# A nanobody against a Prevotellaceae tetratricopeptide repeat protein

Target sequence: MKLFRNLFRKKERKEPEVTVAEHERPIFEGQEAATEESAQTAESSDSLLDTFNRLQQQADKSPEDTDLLLRMAEIAYQLKDYVAMQDACEKAIVVDNRLLRAYHLYAQACSAQHDTINAIAMSTKAIMLLEEQDTAYPSAAELYRLRGQQLMLVGDKAGAETDMKKMLQLDSSAARQVSGDFEAEGRD

Starting nanobody, numbered sequentially along the chain: QVQLQESGGGLVQAGGSLRLSCAASGRTSNIDIMGWYRQAPGKERELVATIFDNGYTVYADSVRGRFTIARDNAKNTVYLQMNSLNPEDTAVYYCNAQNTLIIGGSGPTYWGQGTQVTVSS

All structures and binding effects described here are predicted by computation, not measured in a laboratory.

## CDR1, CDR2 and the target's helices

What happens with I33V and G107D together? The binder's Ile33 in CDR1 brushes target Ile117, Asn118 and Ala121, while Gly107 in CDR3 has no lasting contact. Computed binding is about level, and the starting design remains the running best. Neither new residue holds a contact, though the pose shifts and binder Leu101 settles against target Ile93. Both positions seem peripheral in this pose.

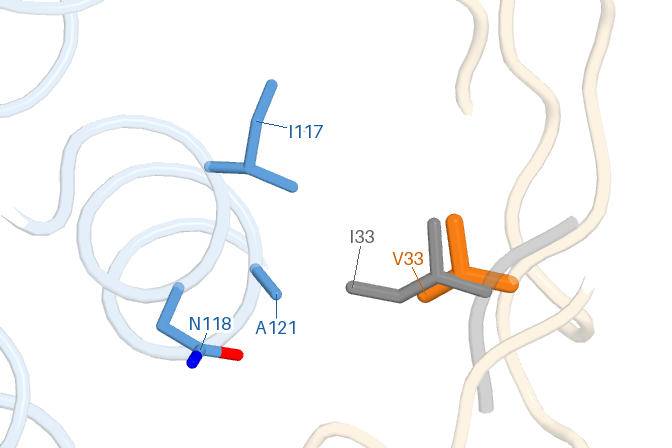
I33V beside target Ile117, Asn118 and Ala121, with the old side chain gray, the new one orange and target residues blue. These views use one predicted model apiece and draw its polar contacts as dashes; the text follows the consensus of the predictions, so the two can differ.

How does the CDR2 pair F52V and Y56I fare? Phe52 rests on target Ile120 and Ala121, and Tyr56 on Thr124 and Arg147. The modelled interface deteriorates sharply, and the mutant is dropped. It has no reliable pose. Smaller, branched side chains probably cannot cover the helical surface as the two rings do, though the blame cannot be divided.

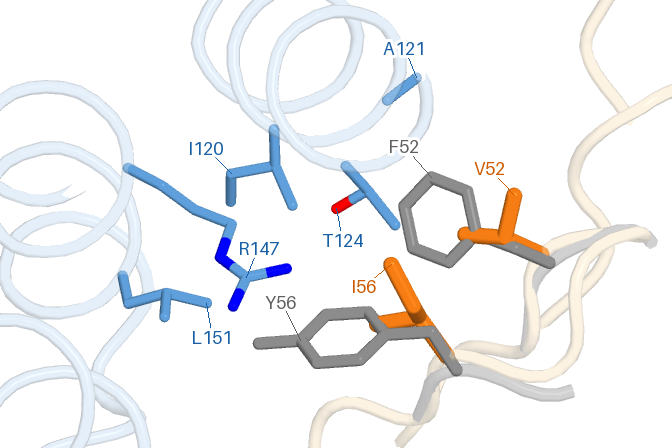
F52V and Y56I laid onto the earlier pose, with target Ile120, Ala121, Thr124, Arg147 and Leu151.

What does the charge reversal D32R do? Asp32 in CDR1 makes only glancing contact with target Lys125. Computed binding goes up a great deal, and this mutant becomes the running best. The pose shifts, but Arg32 finds no steady partner, so its contacts do not explain the gain.

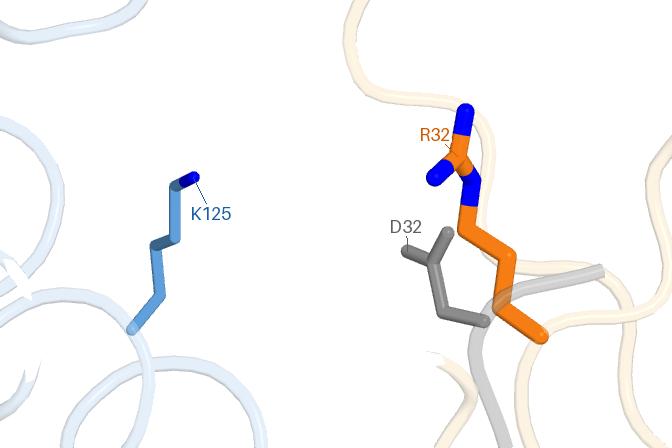
D32R near target Lys125.

## CDR3 and its flanking loops

What comes of combining T57I and I103L? Thr57 in CDR2 grazes target Asp156, and Ile103 in CDR3 grazes target Glu90. The pair is expected to hurt badly and is not kept. The mutant cannot be placed with confidence. Removing a hydroxyl near an acid or moving a side-chain branch could matter, but such light contacts do not establish a cause.

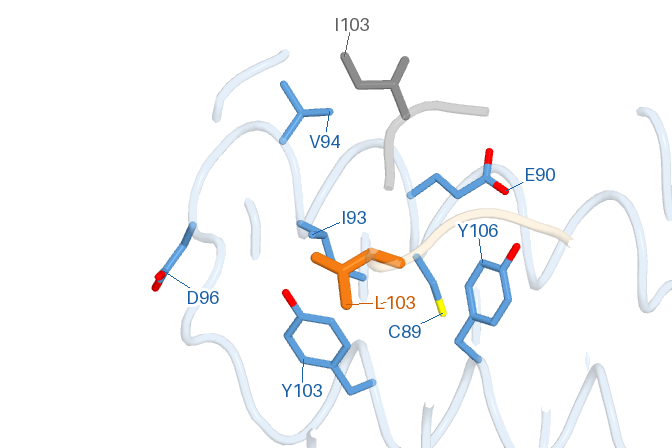
I103L laid onto the earlier pose, among target residues including Glu90, Ile93 and Tyr106.

And if I103L is paired with I33V? In the running best, Ile33 lies against target Ile117, while Ile103 just reaches Glu90. Computed binding goes down steeply, so neither mutation stays. Again no dependable pose emerges. Suspicion falls on the shared I103L, but it is not tested alone, and shortening Ile33 may now cost a hydrophobic contact.

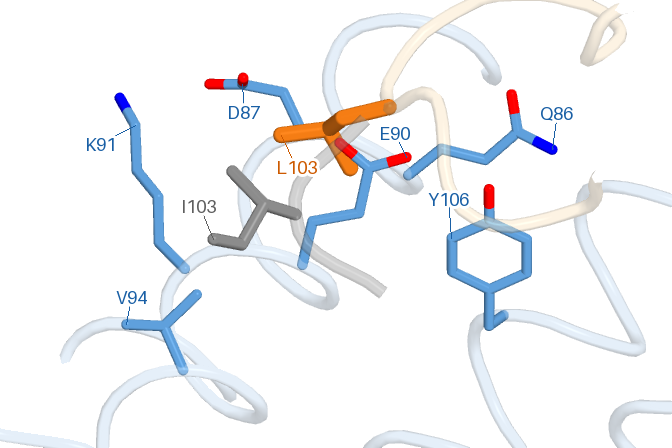
I103L laid onto the earlier pose, with target residues including Asp87, Glu90 and Tyr106.

What about replacing two CDR3 glycines through G104L and G105K? Both skim target Glu90, and Gly105 also skims Tyr106. The modelled interface holds about steady, leaving the running best unchanged. Leu104 lightly touches Glu90 and Tyr106, and Lys105 forms a salt bridge with target Asp87. An exposed salt bridge may gain little, since both charges give up water to form it.

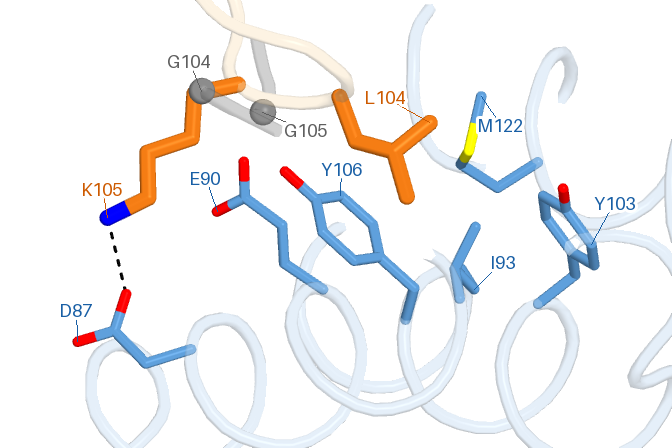
G104L and G105K, with target residues including Asp87, Glu90 and Tyr106.

## CDR2 and the middle of CDR3

How does N54T affect the interface? Asn54 in CDR2 leans on target Met128. The modelled interface improves, and this mutant takes over as the running best. Thr54 meets both Lys125 and Met128, while binder Phe52 gains target Ile117 and binder Tyr56 gains Ile120. Threonine's methyl group plausibly suits methionine and the hydrocarbon stem of lysine, helping to seat the neighbouring rings.

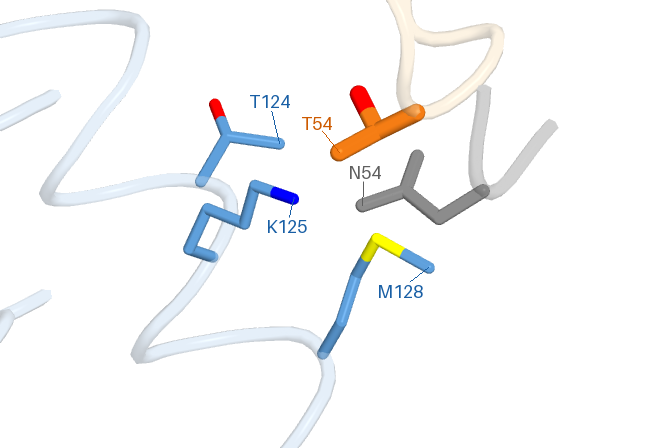
N54T with target Thr124, Lys125 and Met128.

What follows from G104Y? Gly104 has no persistent target contact in the running best. Computed binding falls a long way, and the mutation is discarded. Tyr104 only grazes target Glu90, to which the backbone of binder Ile103 now hydrogen-bonds. Meanwhile Phe52 loses Ile117 and Tyr56 loses Ile120, which suggests that the change in CDR3 unsettles more valuable packing in CDR2.

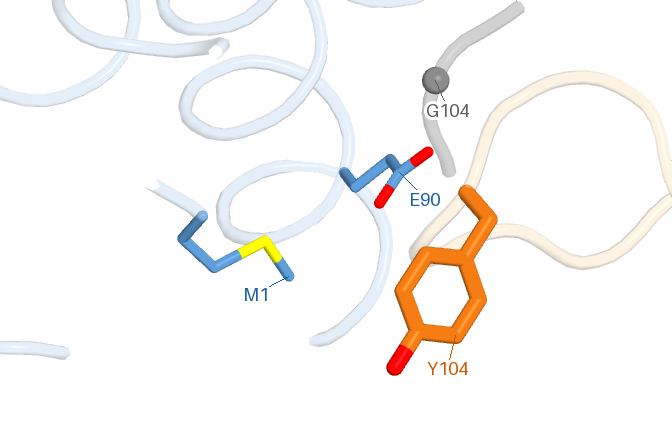
G104Y with target Met1 and Glu90, the old binder laid onto the new pose.

What difference does one methyl group make in G105A? Gly105 also has no steady partner at this stage. The mutation is expected to hurt severely and is left behind. Ala105 rests against target Glu90 and Tyr106, and binder Arg32 gains a hydrogen bond to Asn118 and contact with Met122. However, binder Tyr56 loses Ile120, and framework Asp61 loses its hydrogen bond to the backbone of target Ala158. The new contacts apparently do not repay those losses.

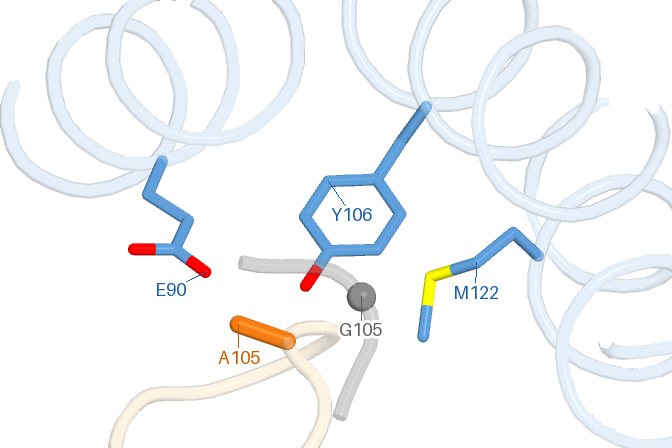
G105A with target Glu90, Tyr106 and Met122, the old binder laid onto the new pose.

How do N99R and I103N work out in CDR3? Asn99 has no regular target contact, and Ile103 lightly touches Glu90. The modelled interface deteriorates greatly, so the running best stands. No trustworthy pose is found. An altered loop shape is possible, but the old contacts offer no explanation and do not single out either mutation.

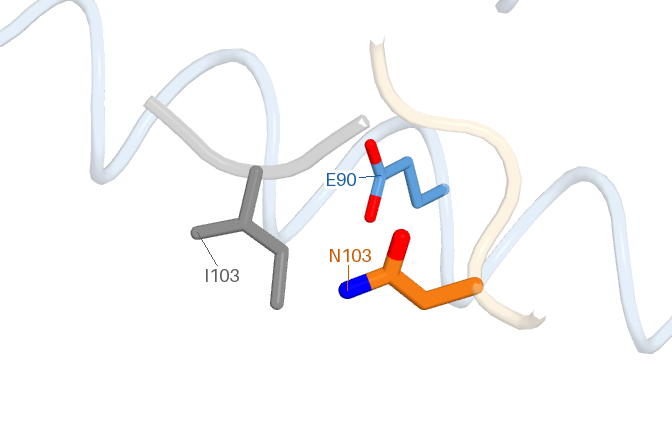
I103N laid onto the earlier pose, near target Glu90.

## Across the three loops

What is the effect of T57H alone? Thr57 sits between binder Tyr56 and Val58, just touching target Asp156. Computed binding goes down heavily, and Thr57 is retained. The nanobody takes a different pose, in which His57 has no steady contact. Together with the earlier pair containing T57I, this hints that a small polar residue supports this stretch of CDR2.

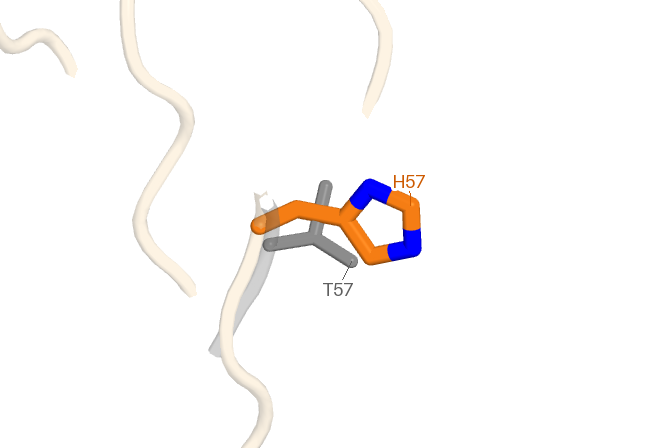
T57H, the old binder laid onto the new pose, with no target residue close enough to draw.

Where do T100I and G104V lead? In CDR3, Thr100 brushes target Asn118 and Met122, while Gly104 holds no contact. This mutant is expected to hurt binding considerably and is set aside. Ile100 has no lasting partner, and Val104 only skims Glu90. The added hydrophobic groups seem to find little to cover, though such small contact changes hardly explain so large a drop.

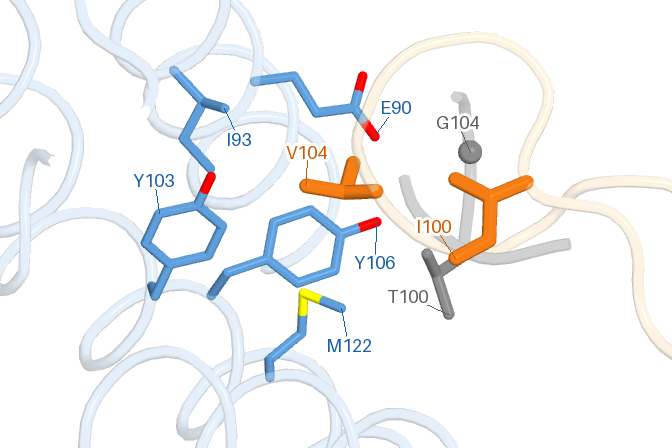
T100I and G104V with target residues including Glu90, Tyr106 and Met122, the old binder laid onto the new pose.

What does F52M do on its own? Phe52 covers target Ile117, Ile120 and Ala121. The modelled interface deteriorates drastically, and phenylalanine stays. The mutant has no credible pose. Methionine is hydrophobic but flexible, so this result, like the pair containing F52V, suggests that the patch needs a broad, rigid ring.

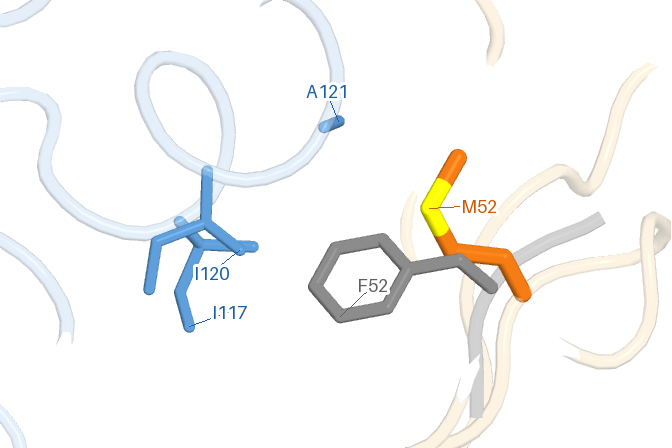
F52M laid onto the earlier pose, against target Ile117, Ile120 and Ala121.

What happens when CDR1 receives N30D and R32D, the latter restoring the original aspartate? Neither Asn30 nor Arg32 has a steady target contact. Computed binding goes up, making this the new running best. The pose shifts, yet neither aspartate holds a contact, leaving the gain unexplained. Since swaps in both directions at position 32 appear in improved mutants, no fixed charge preference can be inferred there.

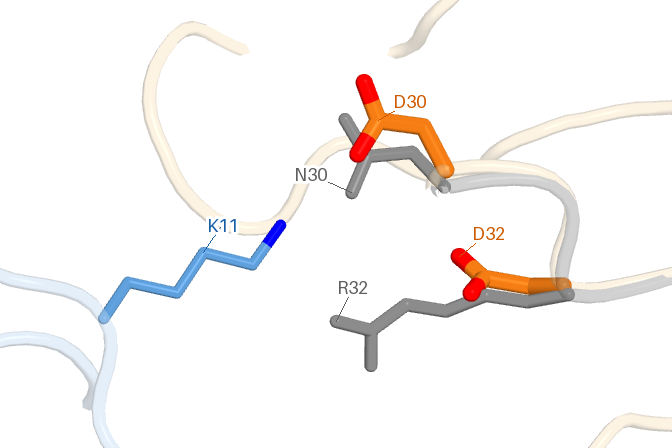
N30D and R32D with target Lys11, the old binder laid onto the new pose.

How do T100W and I103T perform together? Thr100 now rests on target Met122, and Ile103 has no consistent contact. Computed binding is essentially unchanged, and the pair is not adopted. In a shifted pose, Trp100 spreads over target Lys11, Tyr106, Met122 and Lys125, while Thr103 grazes Arg13, Glu15 and Glu90. Binder Asp32 gains a salt bridge with Lys11 and binder Gln98 meets Ile117, but Thr54 loses Lys125. The rearrangement may simply trade one fit for an equivalent one.

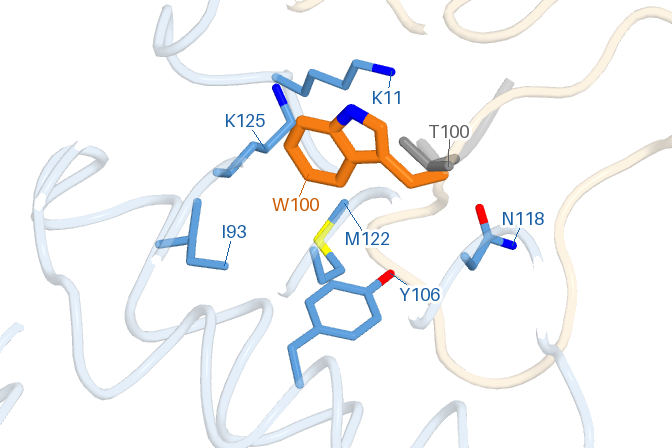
T100W with target Lys11, Ile93, Tyr106, Asn118, Met122 and Lys125.

## The whole interface

The best design overall carries N30D and N54T, with position 32 back at aspartate. Its modelled interface is confidently predicted and greatly improved over the start.

Final sequence: QVQLQESGGGLVQAGGSLRLSCAASGRTSDIDIMGWYRQAPGKERELVATIFDTGYTVYADSVRGRFTIARDNAKNTVYLQMNSLNPEDTAVYYCNAQNTLIIGGSGPTYWGQGTQVTVSS

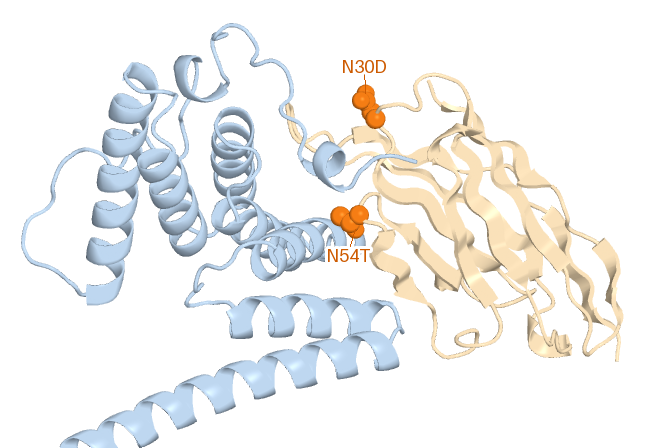
The final complex, with the target pale blue, the binder pale orange and side chains that differ from the start as orange spheres.

What does this target want from a binder? The predictions favor a CDR2 that covers its helical surface, with aromatic Phe52 on target Ile117, Ile120 and Ala121, and Tyr56 on Ile120, Thr124, Arg147 and Leu151. Phe52 has the firmer evidence, since Tyr56 is changed only in a pair. At position 54 they prefer compact threonine to asparagine, set against target Leu7, Thr124, Lys125 and Met128. Beside it, binder Asp53 forms a salt bridge with Lys125. Binder Ile33 on Ile117 and Thr100 on Met122 extend the packing.

A second patch, never mutated here, centres on the target's loop at Gly155 and Asp156. Hydrophobic binder residues border it, Leu47 on Val154 and Val58 on Leu151 and Asp156. Target Asp156 takes a hydrogen bond from the backbone of binder Tyr59 and a salt bridge from Arg64. Binder Asp61 hydrogen-bonds to the backbones of Gly155, Lys157 and Ala158, despite lying near the like charge of Asp156.

The predictions argue against removing the ring at position 52, replacing Thr57 with a bulkier residue, or gaining CDR3 contacts around target Glu90 at the expense of CDR2 packing. Some CDR3 pairs are tolerated, but none raises computed binding. They favor the CDR1 with Asp30 and Asp32, although direct contacts do not show why.